The target is a DNA-binding helix-turn-helix protein from Clostridia.

Target sequence: MNDPGKYLKSFRKQLKLGVKAVYAKTGVGDSTIRRIEEGATKYPHASQLKVLANFYGIDLIELYKAYGYLDDEDIKRKTVFFDNSELLTDEAIASIQGLINQLTEKGIQ

Starting antibody Fv, numbered sequentially along each chain: VH: QVQLVQSGAEVKKPGASVKVSCKASGYTSDVDLDHWVRQAPGQRLEWMGDIGPDEGRAGYNQKFKGRVTITRDTSASTAYMELSSLRSEDTAVYYCARTPRLRIASWGQGTLVTVSS VL: DIVMTQSPLSLPVTPGEPASISCRSRQSLQDSFGNNYLAWYLQKPGQSPQLLIYKASNRFSGVPDRFSGSGSGTDFTLKISRVEAEDVGVYYCFQNHDEPFTFGGGTKLEIK

This is the structural model for those sequences.
């Protein structure tokens, strides 16, 4: 990924959204969005990227990798992926984590 | 899930205009687009354009040379497609379709527009 | 416009047998993140199109797992592992990478 700001701009345009509309829906300022899209902000706040990625439906991990906040080594420490895990609520994730801990005896450690 | 119900079939003369409506029921999202796609008899599907959630921003297939206008009435949960200067080759079924996040998943039942030559 | 070419145009299949449909685009449908903006639709006789696959390989909710999509860039394939009678209709590939968005010419799947 060579220019994540251009990617964000392209995706916003595909959704037929103006910068002011994104500001109105997300709270991320329109000047901030323009600076991120133009590459003027080298290290955008991770929270702002998260808000934009969630609003646009962009894969947040890939976006963070494009900005250098994560690399493949950081991601490889997850040893198991479950199908459809991205559809889980926070409450469901906590319940599943509890079951994983029980099955692996993590509470003994 | 969104359900899309379109206005009924229409018969028009060459040179007239047609306006097809598409009423959505169920949830809308802040990033949904309304697309219009047509299908002439025995032919492939053809994208006509779309309209986004923001201030009526629309994109059009230039094949229609400005004859198509897509609008949205948010208060009525209804999108419209108007095609002007009708020709016999505009005889087709016209579909509306709605996408969350650029995957067109919900389609209306289609509206047959017949242009008699 | 991105030209989309499907093959075969007609695909007669014996029930229970696999089927494979090819779609080629004249330009890459891949974005900078590696996402491929290619979808597959089925239009059953007398019905509106229904989404089967989006982003080349993601099965839409409720679509049976006998349907799978693969490919990247300019070459894409839809596979049906075991064709059933309700699978008859015309299959279209569709790109939403660049406007105007375009459909392939269709592949008519028929039961022998």
């Amino acid at each position: 990924m060579n220019d994540p700001g251009k990617y964000l701009k392209s995706f916003r345009k595909q959704l037929k959204l103006g910068v002011k509309a994104v500001y109105a829906k997300t709270g991320v300022g329109d000047s901030t969005i323009r600076r991120i899209e133009e590459g003027a902000t080298k290290y955008p706040h991770a929270s702002q990227l998260k808000v934009l990625a969630n609003f646009y439906g962009i894969d947040l991990i890939e976006l963070y990798k494009a900005y250098g906040y994560l690399d493949d080594e950081d991601i490889k420490r997850k040893t198991v992926f479950f199908d459809n895990s991205e559809l889980l609520t926070d409450e469901a994730i906590a319940s599943i984590q509890g079951l994983i801990n029980q099955l692996t005896e993590k509470g003994i450690q | 899930q969104v359900q899309l119900v379109q206005s009924g079939a229409e018969v028009k003369k060459p040179g007239a205009s047609v306006k097809v409506s598409c009423k959505a029921s169920g949830y809308t999202s802040d990033v949904d687009l309304d697309h219009w796609v047509r299908q002439a008899p025995g032919q492939r599907l053809e994208w006509m354009g779309d309209i986004g959630p923001d201030e009526g921003r629309a994109g059009y297939n230039q094949k229609f040379k400005g004859r198509v206008t897509i609008t949205r009435d948010t208060s009525a949960s209804t999108a419209y497609m108007e095609l002007s200067s009708l020709r016999s080759e505009d005889t087709a079924v016209y579909y509306c379709a709605r996408t969350p996040r650029l995957r067109i998943a919900s389609w209306g039942q289609g509206t047959l527009v017949t242009v008699s030559s | 416009d991105i030209v989309m070419t499907q093959s075969p145009l007609s695909l007669p299949v014996t029930p229970g047998e696999p089927a494979s449909i090819s779609c080629r685009s004249r330009q890459s449908l891949q974005d900078s993140f590696g996402n491929n903006y290619l979808a597959w639709y089925l239009q059953k006789p007398g019905q509106s199109p229904q989404l089967l696959i989006y982003k080349a390989s993601n099965r839409f909710s409720g679509v049976p797992d006998r349907f799978s999509g693969s490919g990247s860039g300019t070459d894409f394939t839809l596979k049906i592992s075991r064709v059933e009678a309700e699978d008859v209709g015309v299959y279209y590939c569709f790109q939403n990478h660049d406007e105007p968005f375009t459909f392939g010419g269709g592949t008519k799947l028929e039961i022998k």

All structures and binding effects described here are computed rather than measured.

The first trial tests VH D54E with VL D31F, and the predicted effect on binding is unfavorable. The longer VH E54 keeps a hydrogen bond to the backbone of target G18 and still touches A21, but lets go of L17. VL D31 hydrogen-bonds to target Y7, which a phenylalanine side chain cannot do, and the new ring rests against target S10 instead. Either loss could contribute, and the starting design remains the parent.

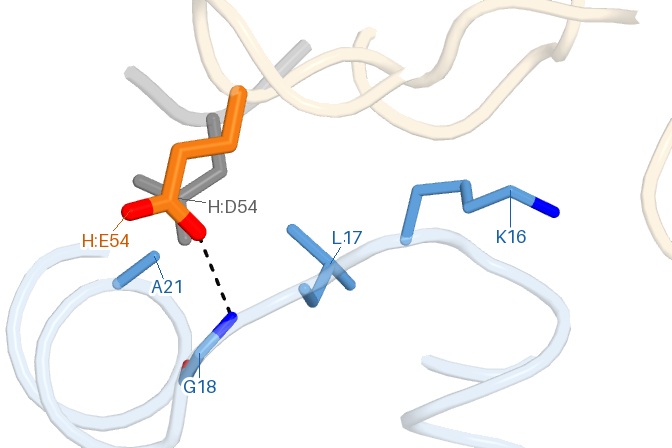
VH D54E, with the old side chain in gray, the new one in orange, and target K16, L17, G18 and A21 in blue. These views use one predicted model apiece and draw its polar contacts as dashes; a bond that most other predictions lack is treated as absent in the text.

Once VH L33E is made, the modelled interaction is badly undermined. The leucine, in CDR-H1, lies against target L15 and K16, while the variant has no reliable binding pose. A glutamate might seem a good partner for that lysine, but the cost of burying a charge beside L15 probably outweighs any attraction.

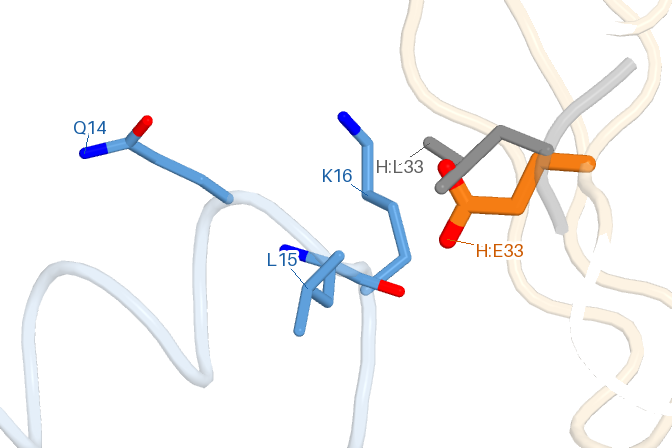
VH L33E overlaid on the parent's pose, beside target Q14, L15 and K16.

According to the prediction, VH L33V/L102N with VL F33W makes the binder far worse at holding the target. All three original residues make hydrophobic contacts: VH L33 with target L15, VH L102 with F11 and L15, and VL F33 with a patch that includes Y7, L63 and A66. No convincing complex emerges. Shortening one leucine, making the other polar and enlarging the ring could each spoil the fit.

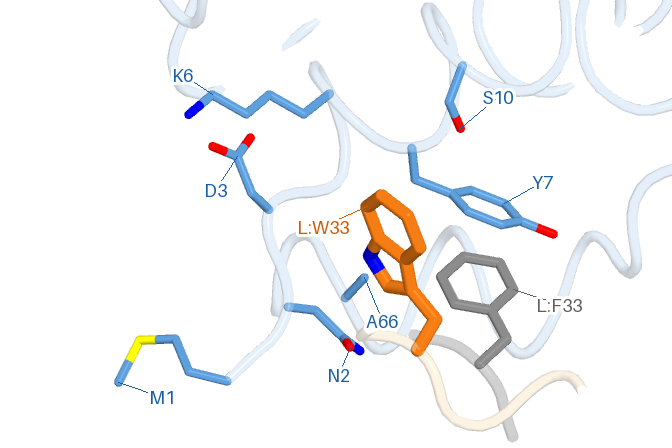
VL F33W among target residues including M1, K6, Y7, S10 and A66.

With VH T99S, predicted affinity improves over the parent. The change removes a methyl group near the base of CDR-H3, where neither threonine nor serine makes lasting contact with the target. The contacts do not explain the gain, though an effect on how the loop settles is possible. This variant becomes the parent.

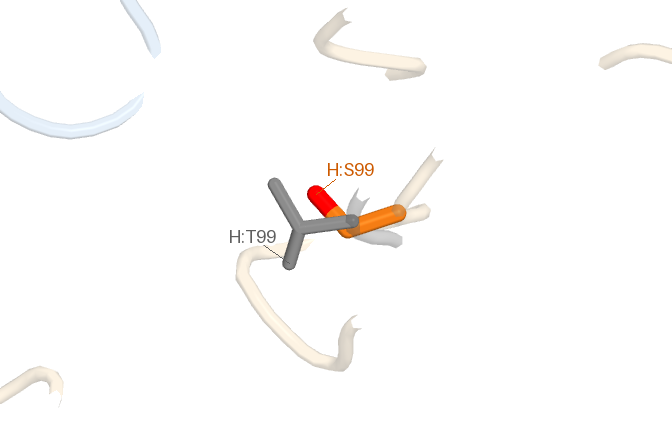
VH T99S, with no target residue near enough to be shown.

The next trial evaluates VH R57N/R101Q with VL F33Y, and the computed call is strongly unfavorable. In the parent, VH R57 lies along target K16 and L17, while VH R101 hydrogen-bonds to the backbone of target N54 and F55. The shorter amides may lack the reach for these contacts, and tyrosine brings a hydroxyl to the patch around target I58 and L63. The variant cannot be placed with confidence, so these remain guesses.

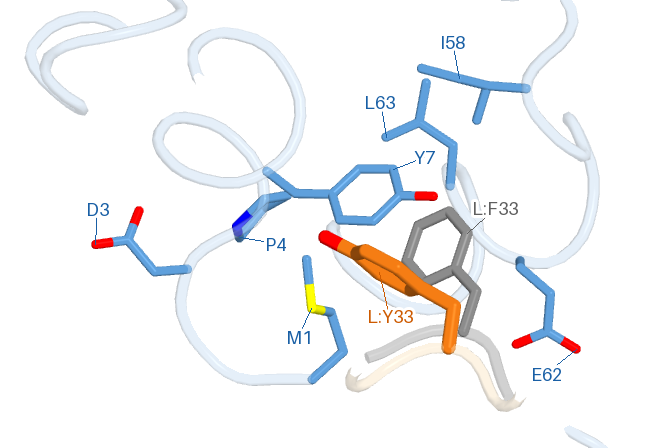
VL F33Y overlaid on the parent's pose, near target Y7, I58, E62 and L63.

Making VH T28D/D30E/R57Q greatly weakens the predicted interaction. VH position 28 has no stable contact before or after. VH D30 forms a salt bridge with target K25 and touches F55, whereas glutamate stays near K25 but does neither. VH Q57 keeps target K16 and loses L17. The blame cannot be divided, but keeping a charge evidently does not guarantee keeping its salt bridge.

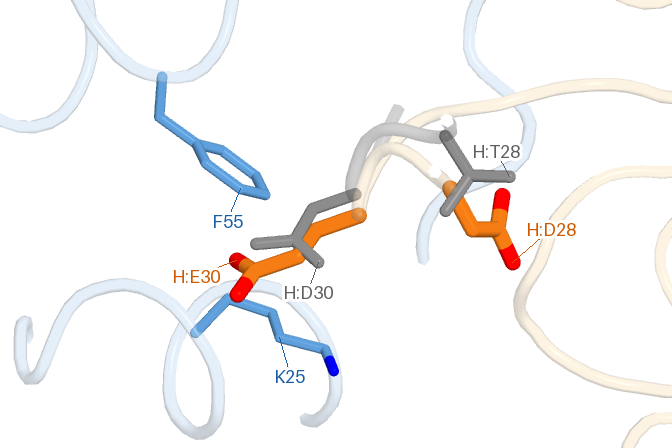
VH T28D/D30E with target K25 and F55.

The prediction for VH A58T is a binder about as good at holding the target as the parent. This CDR-H2 residue only grazes target K16, whether it is alanine or threonine, so the added hydroxyl and methyl seem to find little to do. The parent stays as it is.

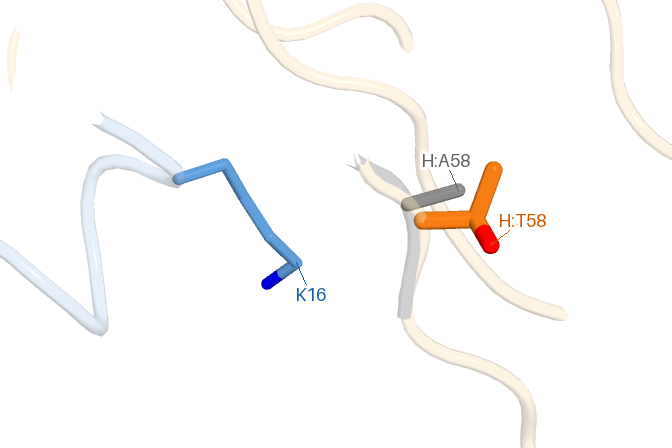
VH A58T beside target K16.

For VH P53F/R57T, computed affinity falls far below the parent's. Both original residues touch target L17, and neither replacement does. The phenylalanine finds no lasting contact, and the threonine holds only K16. VH D54 also loses target L17, and new contacts from VH V31 and E55 do not make up the difference. CDR-H2 seems to need its close fit around L17, which the rigid proline may help to shape.

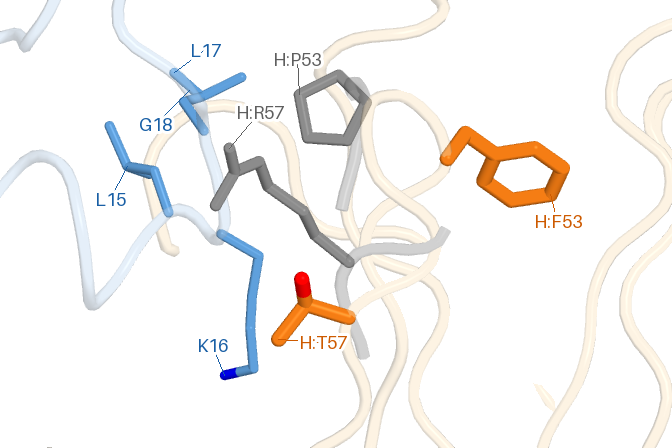
VH P53F/R57T with target L15, K16, L17 and G18.

When VH A58T/P100H with VL D98E is assessed, the predicted effect on binding is favorable. VH T58 still only brushes target K16, and the other positions, in CDR-H3 and CDR-L3, have no consistent contact before or after, so the contacts offer no explanation. Since A58T was neutral alone, the gain probably involves one or both of its companions. All three changes pass into the new parent.

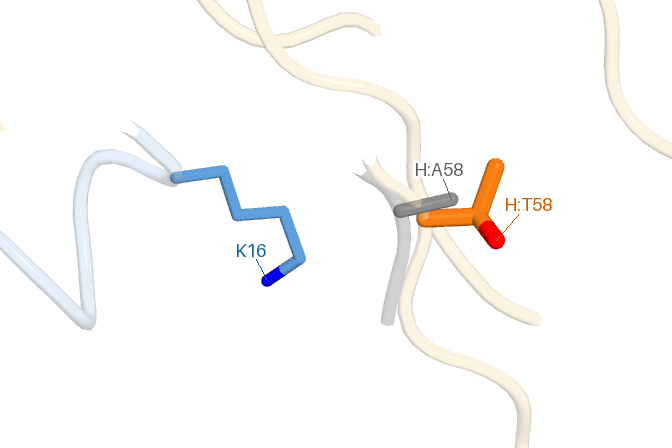
VH A58T, one of this trial's changes, near target K16.

Once VH T58Y is introduced, the modelled interaction is weakened. Despite its size, tyrosine makes only the same glancing contact with target K16 as threonine. Nothing in the contacts accounts for the drop, although the loop may accommodate small residues here more easily than a ring. Threonine stays.

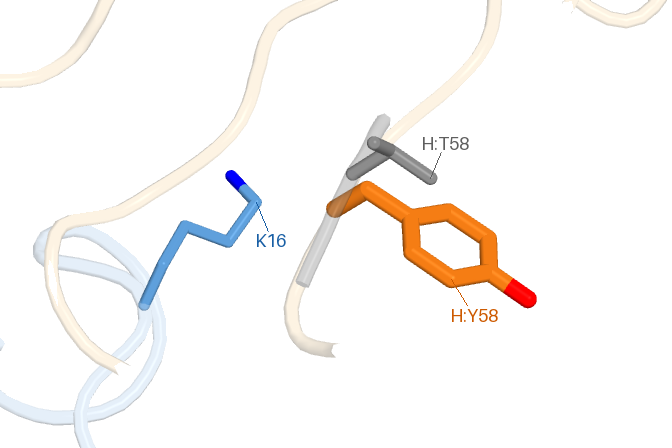
VH T58Y next to target K16.

By the prediction, VL F33Y on its own leaves the binder worse at holding the target. The phenylalanine, in CDR-L1, nestles among target M1, Y7, I58, E62 and L63. Tyrosine retains M1 and Y7 but loses the rest. The two side chains differ only by a hydroxyl, which suggests that this largely nonpolar patch cannot repay the cost of stripping water from a polar group.

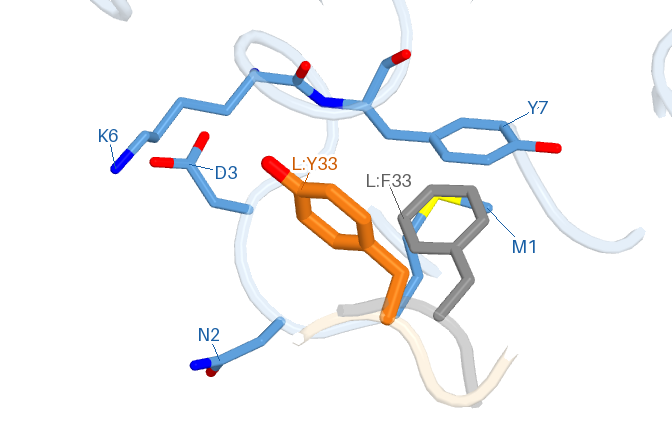
VL F33Y, with the parent overlaid on the new pose, near target M1, N2, D3, K6 and Y7.

With VH L33D/P53M/T58N, expected affinity is sharply diminished, and no dependable pose is found. In the parent, VH L33 covers target L15 and K16, VH P53 meets L17, and VH T58 is peripheral. The aspartate echoes the earlier glutamate at VH position 33, so an acid beside target L15 is a plausible culprit, though this trial does not isolate it.

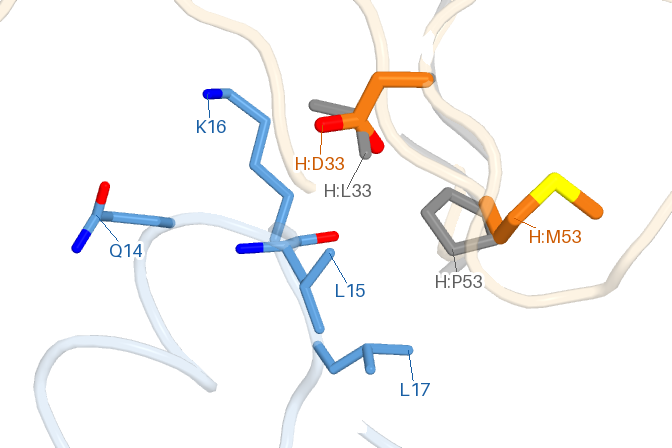
VH L33D/P53M overlaid on the parent's pose, with target Q14, L15, K16 and L17.

VH V31K with VL D31F is evaluated next, and the computed verdict is strongly unfavorable. The valine sits against target L15 and F55, a natural setting for a small hydrophobic residue, and lysine keeps only F55. VL F31 touches target Y7 and F11 but gives up the hydrogen bond to Y7. New contacts appear elsewhere, while VH D54 and R101 lose their backbone bonds to target G18 and F55, respectively. The disturbance seems to spread well beyond the changed residues.

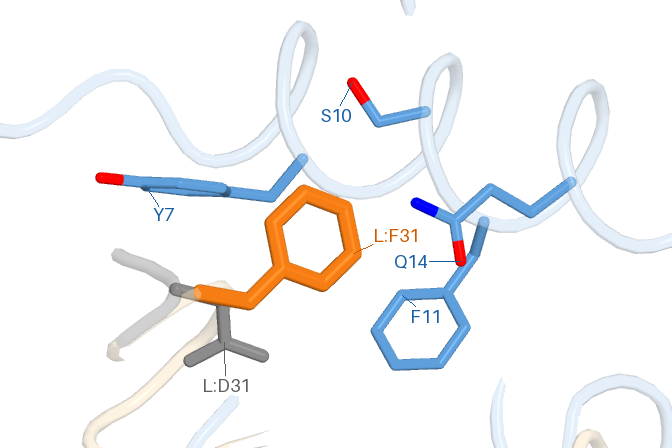
VL D31F with target Y7, S10, F11 and Q14.

With VH L33F/G52E/R101M in place, the predicted interaction is severely undermined, leaving no trustworthy pose to inspect. Methionine cannot reproduce the arginine's hydrogen bonds to the backbone of target N54 and F55. VH G52 skims target L15 and K16, the same residues that VH L33 contacts, so enlarging both positions may also crowd that spot.

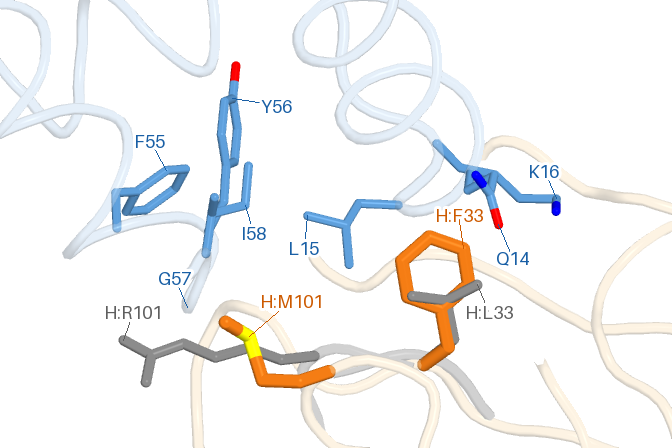
VH L33F/R101M overlaid on the parent's pose, with target residues including L15, K16, F55, Y56 and G57.

According to the prediction, VH D30Q/R57Q loosens the binder's hold on the target. The neutral VH Q30 still touches target K25, but the salt bridge and the contact with F55 are gone. VH Q57 meets target K16, as arginine does in the current parent. VH D54 picks up a salt bridge to target K25 while leaving L17 and the G18 backbone, an exchange that apparently fails to cover the losses.

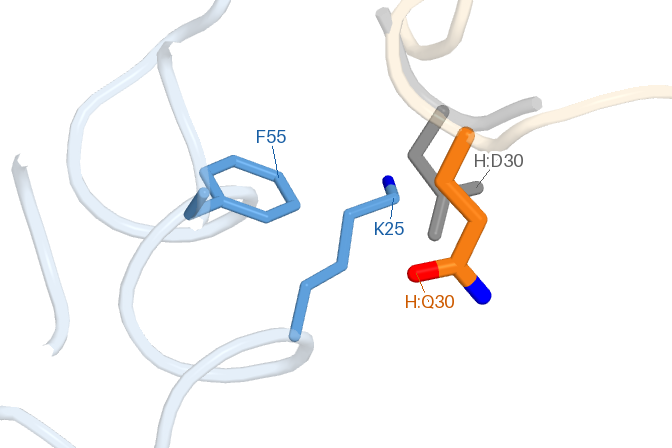
VH D30Q with target K25 and F55.

For VL Y37W/E99T, predicted affinity rises above the parent's. The CDR-L1 tyrosine hardly reaches target Y7 and F11, whereas the larger tryptophan settles against F11. Nearby, VL N35 gains a hydrogen bond to target Y7. VL T99 gives up the glutamate's salt bridge to target K16, perhaps affordably because VH D50 also pairs with that lysine. Better aromatic packing is a likely reason for the gain, but neither change is tested alone. Both are carried forward.

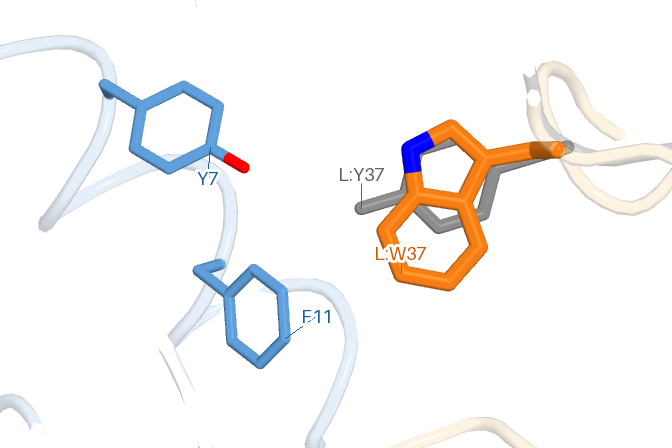
VL Y37W with target Y7 and F11.

VH D30P with VL D31L/S32R is put to the test, and the predicted effect is strongly unfavorable. The proline still touches target K25 and F55, and the leucine still touches Y7, but the aspartates' salt bridge and hydrogen bond disappear. VL R32 engages target M1 and N2, where serine made only faint contact with N2 and Y7. VH D54 again loses target L17 and G18. Packing alone appears to be a poor substitute for these polar contacts, and the parent is kept.

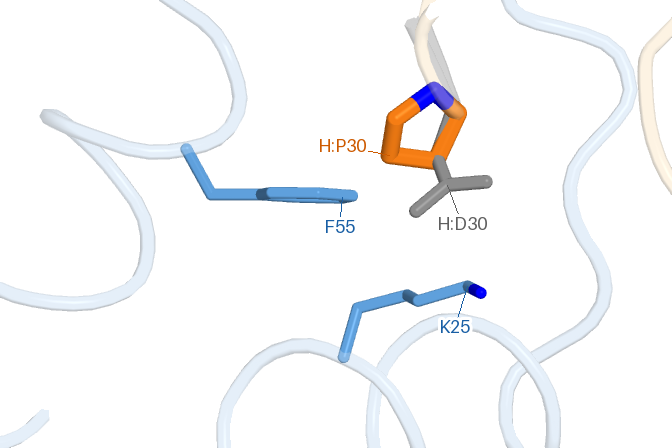
VH D30P with target K25 and F55.

The best design overall carries VH A58T/T99S/P100H and VL Y37W/D98E/E99T. It is predicted to bind far better than the starting design, and its interface is modelled with confidence.

Final sequence: VH: QVQLVQSGAEVKKPGASVKVSCKASGYTSDVDLDHWVRQAPGQRLEWMGDIGPDEGRTGYNQKFKGRVTITRDTSASTAYMELSSLRSEDTAVYYCARSHRLRIASWGQGTLVTVSS VL: DIVMTQSPLSLPVTPGEPASISCRSRQSLQDSFGNNWLAWYLQKPGQSPQLLIYKASNRFSGVPDRFSGSGSGTDFTLKISRVEAEDVGVYYCFQNHETPFTFGGGTKLEIK

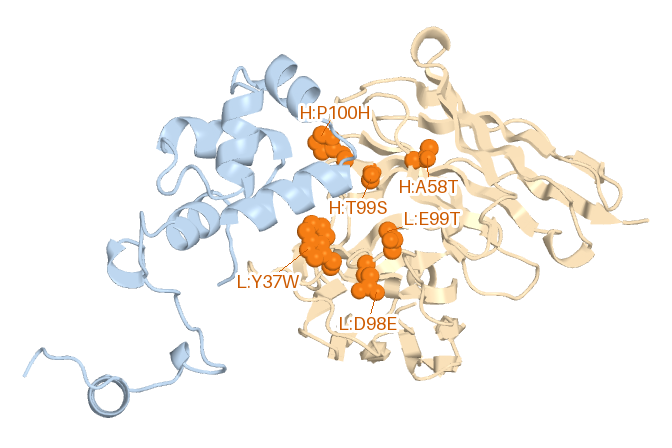
The final complex, with the target in pale blue, the binder in pale orange and the side chains that differ from the start as orange spheres.

The predictions favor a binder that covers this target's nonpolar residues with closely fitting hydrophobic side chains. VH V31, L33 and L102 gather around target L15, VL F33 occupies the patch formed by Y7, I58, L63 and A66, and VL W37 reaches F11. The clearest things to avoid, each shown by a single change, are glutamate at VH 33 and tyrosine at VL 33 or VH 58.

Around that core, the favored designs keep polar side chains of suitable length and charge. VH D30 and D50 pair with target K25 and K16, VH D54 and R101 hydrogen-bond to the target backbone, and VL D31 and N35 bond to target Y7. VH P53 and R57 add packing against target L17 and K16. Every variant that replaces one of these fares worse, though always with several changes made at once, while the salt bridge from VL E99 appears dispensable.

The predictions therefore favor preserving those anchors and seeking gains beside them, through fuller aromatic contact with target F11 and through CDR3 positions that make no direct contact, such as serine at VH 99.